# Mutating a nanobody against a DUF1330 domain-containing protein

The target is a bacterial DUF1330 domain-containing protein.

Target sequence: MALNPTQEQIQKLLQSGHEGPVAMVNLLTFKDKNSYLRYAAGVEKIGGEFGLKLLFWGDVVTTVIGEDVEFQTIAIMEYPSLQAFIEFASSKKYDAIKKHRIEGLESQFLVATKQLKPED

Starting nanobody, numbered sequentially along the chain: QVQLVESGGGLVQPGGSLRLSCAASGFEEYGYFILGNGWFRQAPGQGLEAVAAISVSDGSTYYADSVKGRFTISRDNSKNTLYLQMNSLRAEDTAVYYCAASRGLRFRSREDYDYWGQGTLVTVSS

Computed backbone of the complex, before any changes:
């Protein structure tokens, strides 16, 4: 499984036409969970300046319907915009912690979503 | 290692054409992505001049007034390769040409570019 986006995937994201906040849904399989936790601590320290908000963080207990999933953890991070995601992902501060993500993960899916909310 | 390598420079008569290429490598290995590319040039005794730029996201382009209508920037995303087609060359186009890559959303100035090639010499001899 790839641990980094391709040029095509980034291009599709930017051409999506999506405006406003984006909820980035992570499906994670660990190679070294402690290394990943160092990455997560780094994100917690620097993410505020980019407007990041952790919406959800949970370990898979079991699969209830369907075949067993291989990912072990779901983490959902909200970025205030696609621009904020790009600015974070291309920042020197992110570059400084990125190796801990690569060292910690066996595989990852990252899916950009628009959070749907009931009307007020 | 992230690397940009230019090729296609050389000696050409006024009115002639050249096509410059820039191959990018190492970006996927380090998980970097390119959002923009540009060509810059530096003539002897002159400062660095922006020549052309292209957005990877939507393909929009920018050209310096001095080359508009004569030069065409393009990119092959599948090969991660940038091109500059230079037609109707003039003595004033003589320069070292550099390709550059940006990880950000801006492409206008040299400060917007994170990676640079070593340059390729274009000489237009009258």
């Amino acid at each position: 499984m790839a641990l980094n986006p391709t040029q095509e995937q980034i291009q599709k994201l930017l051409q999506s036409g999506h405006e406003g906040p984006v909820a980035m849904v992570n499906l994670l399989t660990f190679k070294d969970k402690n290394s990943y936790l160092r990455y997560a601590a780094g994100v917690e320290k620097i993410g505020g300046e980019f407007g990041l908000k952790l919406l959800f963080w949970g370990d898979v207990v079991t699969t209830v319907i369907g075949e067993d999933v291989e990912f072990q953890t779901i983490a959902i991070m909200e970025y205030p915009s696609l621009q904020a995601f790009i600015e974070f992902a291309s920042s020197k501060k992110y570059d400084a912690i990125k190796k801990h993500r690569i060292e910690g993960l066996e595989s990852q899916f990252l899916v950009a979503t628009k959070q749907l909310k009931p009307e007020d | 290692q992230v690397q940009l390598v230019e090729s296609g420079g050389g000696l050409v008569q006024p009115g002639g054409s050249l096509r410059l290429s820039c191959a990018a490598s190492g970006f996927e290995e380090y998980g970097y992505f390119i959002l923009g590319n540009g060509w810059f040039r530096q003539a002897p005794g002159q400062g660095l001049e922006a020549v052309a730029a292209i957005s990877v996201s939507d393909g929009s382009t920018y050209y310096a007034d001095s080359v508009k209508g004569r030069f065409t920037i393009s990119r092959d995303n599948s090969k991660n390769t940038l091109y500059l087609q230079m037609n109707s060359l003039r003595a004033e186009d003589t320069a070292v040409y550099y390709c550059a890559a940006s990880r950000g959303l801006r492409f206008r100035s040299r400060e917007d570019y994170d990676y640079w090639g070593q340059g390729t010499l274009v000489t237009v001899s009258s």

Every structure and outcome described here comes from computation rather than measurement.

## G31Q and L35I

Together, the CDR1 mutations G31Q and L35I are predicted to impair binding. Neither this candidate nor the starting nanobody can be placed reliably on the target, so contacts cannot explain the difference. The starting sequence remains the parent.

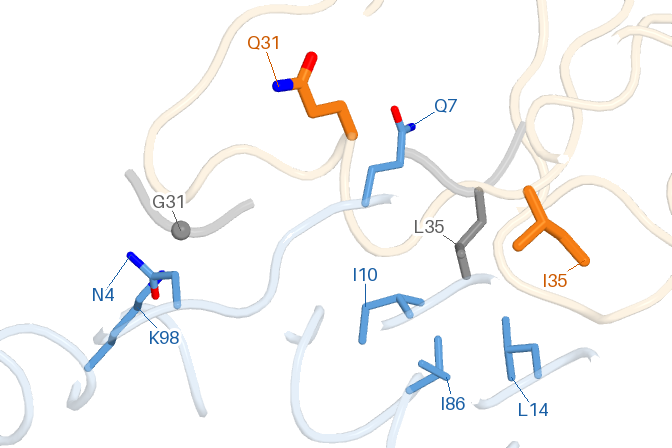
L35I and G31Q, with old side chains gray, new ones orange and target residues, including Gln7, Ile10 and Lys98, blue. Each close-up shows one of several predicted models, with close polar atoms joined by dashes; only those that persist from model to model count as bonds in the text.

## F33I

F33I, also in CDR1, is predicted to improve binding and is carried forward. A defined pose emerges, with binder Ile33 resting against target Pro5, Thr6, Gln7 and Ile10. A compact, branched hydrophobic side chain may fit this patch better than an aromatic ring.

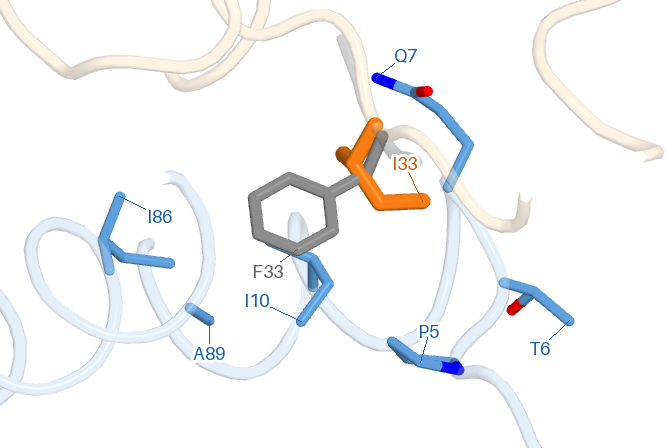
F33I with target Pro5, Thr6, Gln7 and Ile10.

## G31W, I34Q, R103T and L105F

Combining G31W, I34Q, R103T and L105F is predicted to destabilize the complex greatly, and the parent stays. In the parent's CDR3, Arg103 forms a salt bridge with target Asp95, while Leu105 lies against target Gln83 and Ile86. The candidate has no dependable pose. Tryptophan may crowd the space around binder Gly31, but no single mutation can be blamed.

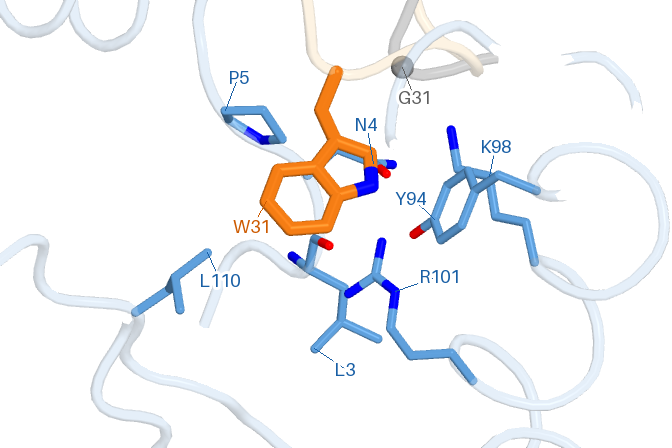
G31W laid onto the parent's pose, with target Asn4, Tyr94 and Lys98.

## G31Q, S57T, D58S and G104I

The candidate carrying G31Q, S57T, D58S and G104I is predicted to weaken binding sharply and is dropped. The parent's Ser57, in CDR2, contacts target Leu14 and makes a backbone hydrogen bond to Gln15; the other mutated positions only graze the target. The new binding geometry is uncertain. Replacing two glycines could restrict the loops' conformations.

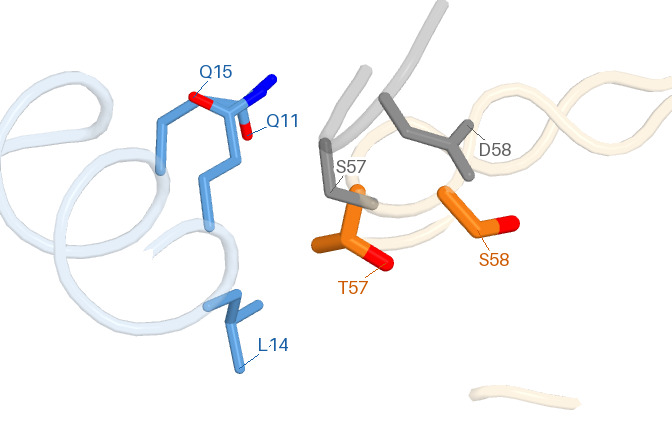
S57T and D58S with target Gln11, Leu14 and Gln15.

## G104R

Predicted binding is essentially unchanged by G104R in CDR3, so the parent is retained. The glycine skims target Ser90, whereas the arginine finds no consistent partner. Elsewhere, binder Glu28 gains contacts with target Asn4, Thr6 and Gln7, while binder Ile33 and Leu35 lose their packing against target Gln7 and Leu14, respectively. These changes may cancel.

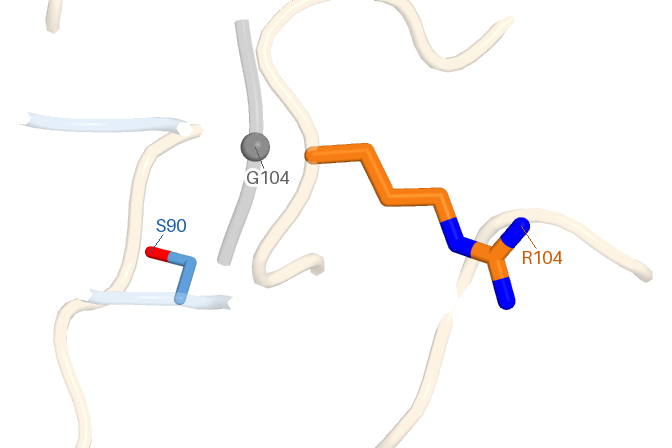
G104R with target Ser90.

## E28Y, S57T, G104R and L105P

As a group, E28Y, S57T, G104R and L105P are predicted to strengthen binding, and all enter the parent. Where binder Glu28 has no lasting contact, Tyr28 hydrogen-bonds with target Asn4 and lies along Asn4, Pro5 and Thr6. The pose shifts, bringing framework Asn77 against target Gln7 and Gln11.

Binder Thr57 still meets target Leu14 but lacks the bond to Gln15, Pro105 gives up leucine's packing, and Arg104 has no regular partner. The gains plausibly outweigh the losses, although the individual contributions are unresolved.

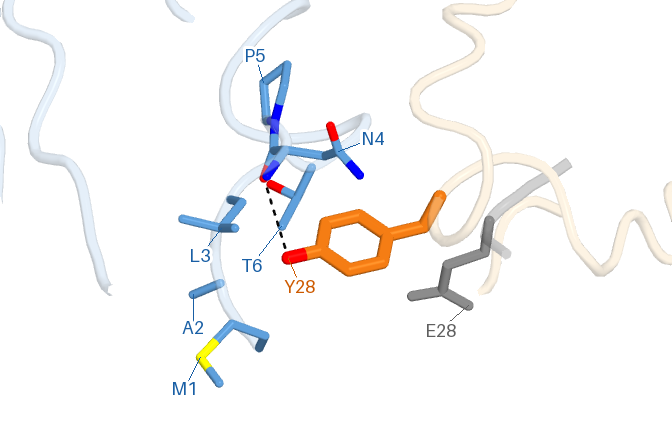
E28Y with target Asn4, Pro5 and Thr6.

## Y28E, I33Y, V56L and R103L

The set Y28E, I33Y, V56L and R103L is predicted to impair binding and is not kept. Binder Glu28 loses tyrosine's contacts with target Asn4 and Pro5, and Leu103 cannot form the salt bridge to target Asp95. Binder Tyr33 adds a hydrogen bond to the backbone of target Pro5, and Leu56 reaches target Gln11, but these gains apparently fail to compensate.

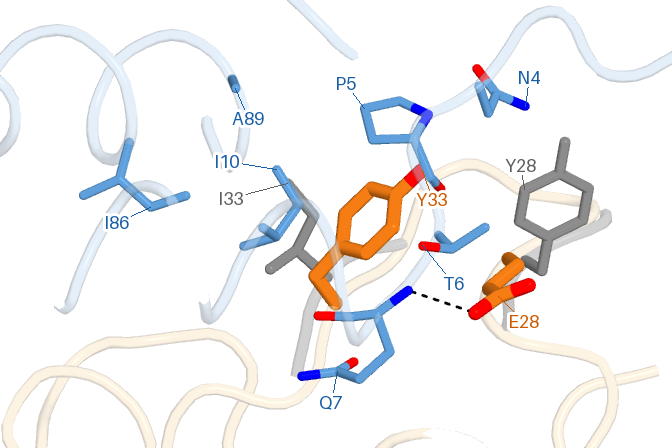
I33Y and Y28E with target Asn4, Pro5, Thr6, Gln7 and Ile10.

## R103T

On its own, R103T is predicted to stabilize the complex, giving a new parent. Binder Arg103 pairs with target Asp95 but also sits near the positive charge of target Lys98. Threonine gives up both interactions and merely brushes target Ser90, while binder Ile33 regains target Gln7. Relief from repulsion or bulk may be worth more than the salt bridge.

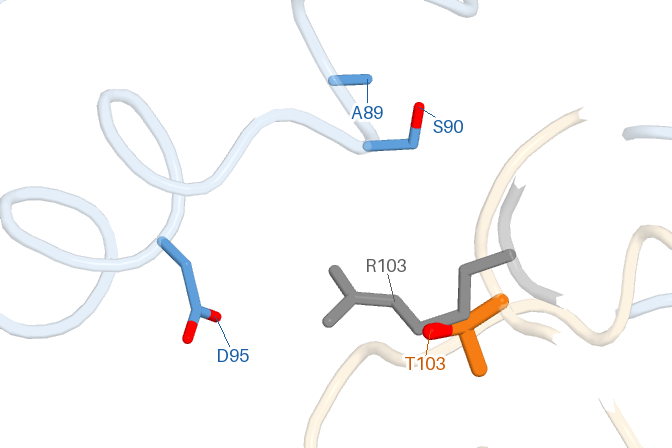
R103T with target Ala89, Ser90 and Asp95.

## V56I and D58G

In CDR2, V56I and D58G are predicted to improve binding, and both are adopted. Binder Val56 only grazes target Gln7 and Gln15, whereas Ile56 packs against target Ile10. Binder Gly58 loses a faint contact with target Gln15, against which the neighboring Thr57 now settles. Added hydrophobic contact, a more flexible loop or both could be responsible.

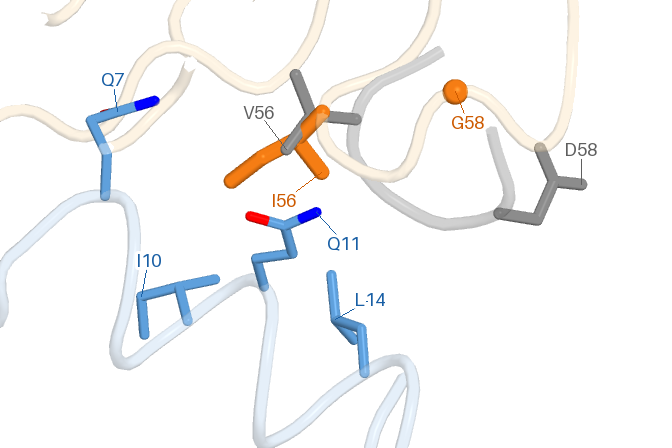
V56I and D58G with target Gln7, Ile10, Gln11 and Leu14.

## Y32K, I33F, T57S and T103G

Introducing Y32K, I33F, T57S and T103G is predicted to weaken binding severely, so the parent stands. Binder Lys32 gains a salt bridge to target Asp95 but approaches the like-charged Lys98. Binder Phe33 keeps target Ile10 while trading Pro5, Thr6 and Gln7 for Ala89 and Ser90, and binder Ser57 releases target Gln15. The binder's Tyr28, Tyr30 and Ile56 also lose contacts, suggesting a disturbance that spreads across the interface.

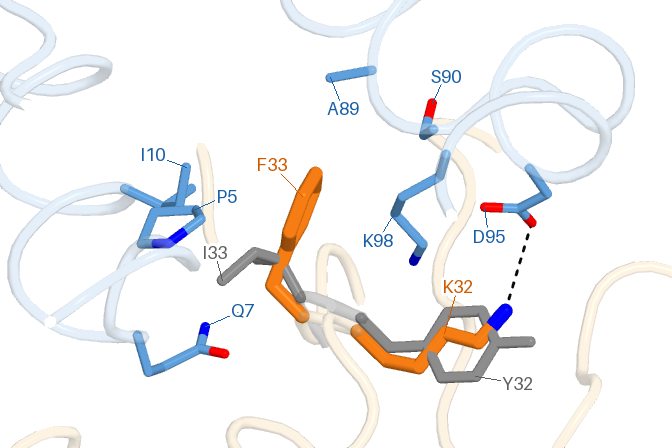
I33F and Y32K with target Ile10, Ala89, Ser90, Asp95 and Lys98.

## R104G

The reversion R104G is predicted to destabilize the complex, and arginine stays. Binder Arg104 has only marginal contact with target Ser90, and glycine has none that persists, so contacts offer little explanation. Since G104R is neutral in an earlier parent, the effect seems to depend on the surrounding sequence.

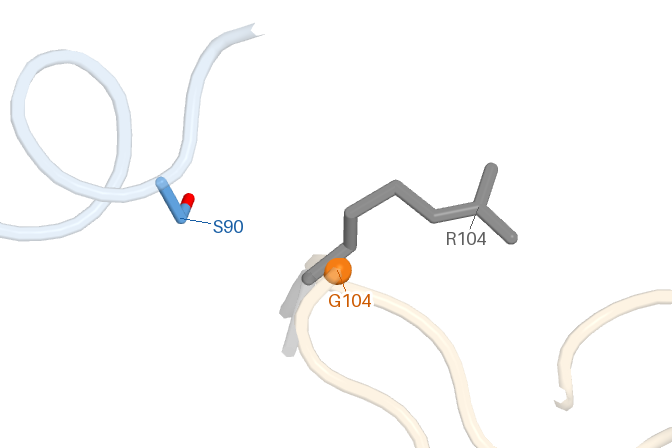
R104G with target Ser90.

## G31K and T103V

Paired, G31K and T103V are predicted to impair binding greatly and are discarded. The parent's Gly31 makes a backbone hydrogen bond to target Lys98, and its Thr103 lightly touches target Ser90; the candidate cannot be placed with confidence. Lysine at position 31 could strain the backbone or repel target Lys98, though valine may also contribute.

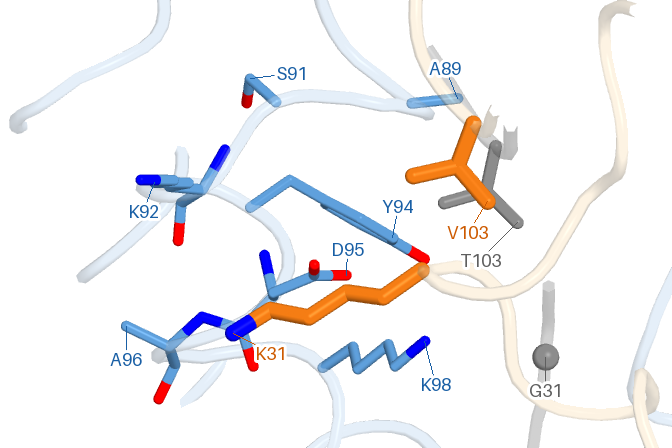
G31K and T103V laid onto the parent's pose, with target Tyr94, Asp95 and Lys98.

## Y28L

Y28L is predicted to leave binding about the same, and the parent keeps tyrosine. Leucine preserves the backbone hydrogen bond to target Asn4 and the packing against Asn4 and Thr6, but loses the side-chain hydrogen bond and the Pro5 contact. Framework Asn80 meanwhile reaches target Gln7. The tyrosine hydroxyl therefore appears dispensable.

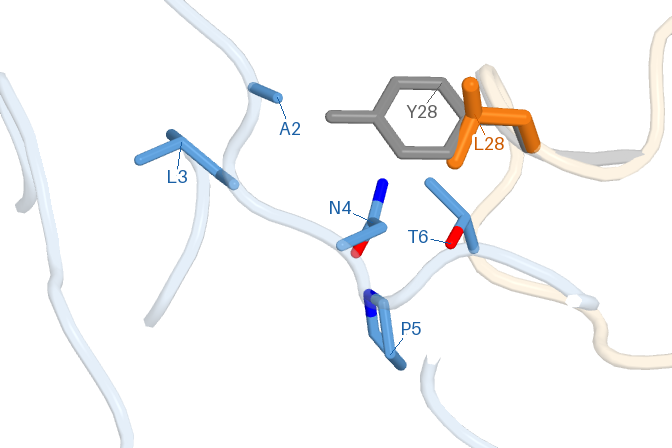
Y28L with target Asn4, Pro5 and Thr6.

## E29N, G31S, Y32W and I34Q

Changing CDR1 through E29N, G31S, Y32W and I34Q is predicted to destabilize the complex severely, leaving the parent in place. The parent's Gly31 and Ile34 form backbone hydrogen bonds to target Lys98 and Gln7, respectively, whereas the candidate has no reliable pose. Such bonds depend on loop shape, which the new side chains may alter.

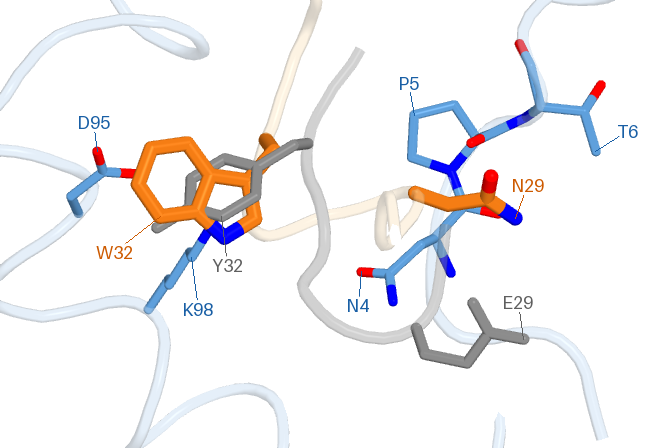
Y32W and E29N laid onto the parent's pose, with target Asn4, Asp95 and Lys98.

## Y32M and N37D

Y32M and N37D, both in CDR1, are predicted to strengthen binding and are carried forward. Binder Met32 retains tyrosine's glancing contacts with target Gln7 and Lys98 but not Asp95, and position 37 makes no sustained contact before or after. Framework Asn80 gains packing against target Gln7. That also happens with the neutral Y28L, so the contacts do not clearly explain the improvement.

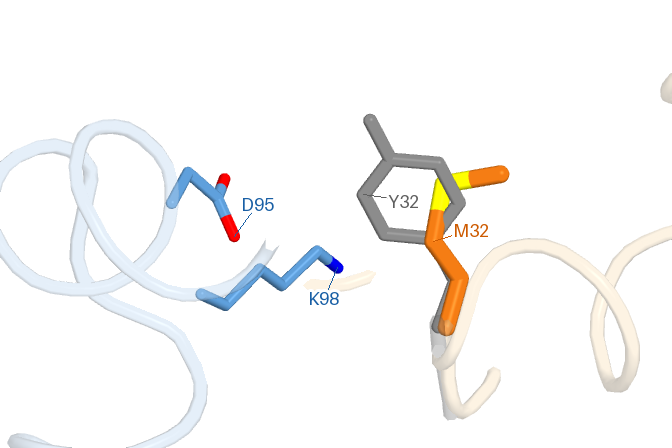
Y32M with target Asp95 and Lys98.

## The resulting design and what the target favors

The best design carries E28Y, Y32M, F33I, N37D, V56I, S57T, D58G, R103T, G104R and L105P, which together are predicted to improve binding greatly over the start.

Final sequence: QVQLVESGGGLVQPGGSLRLSCAASGFYEYGMIILGDGWFRQAPGQGLEAVAAISITGGSTYYADSVKGRFTISRDNSKNTLYLQMNSLRAEDTAVYYCAASTRPRFRSREDYDYWGQGTLVTVSS

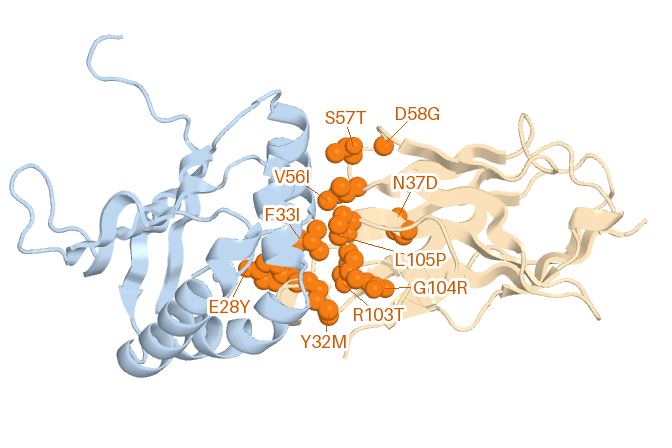
The whole final complex, with the target pale blue, the binder pale orange and side chains that differ from the start as orange spheres.

The predictions favor an interface led by CDR1, lying along the target from Asn4 to Ile10. Isoleucine suits binder position 33, and position 28 accepts tyrosine or leucine as a packing side chain. Binder Tyr30 and Gly31 make backbone hydrogen bonds to target Lys98, as Ile34 does to target Gln7, while Leu35 covers target Ile86.

In CDR2, branched Ile56 and Thr57, accompanied by Gly58, fit the target helix from Ile10 to Gln15. The polar framework residues Asn77, Ser78 and Asn80 meet the same helix around Gln7, Glu8 and Gln11. In CDR3, Pro105 rests on target Glu87, threonine is preferred to arginine at 103, and arginine to glycine at 104.

The predictions discourage replacing binder Gly31, placing aromatic rings at position 33 and bringing positive charge near target Lys98, even for a salt bridge to Asp95. The case for Gly31 is consistent but indirect, since every candidate that changes it carries other mutations too.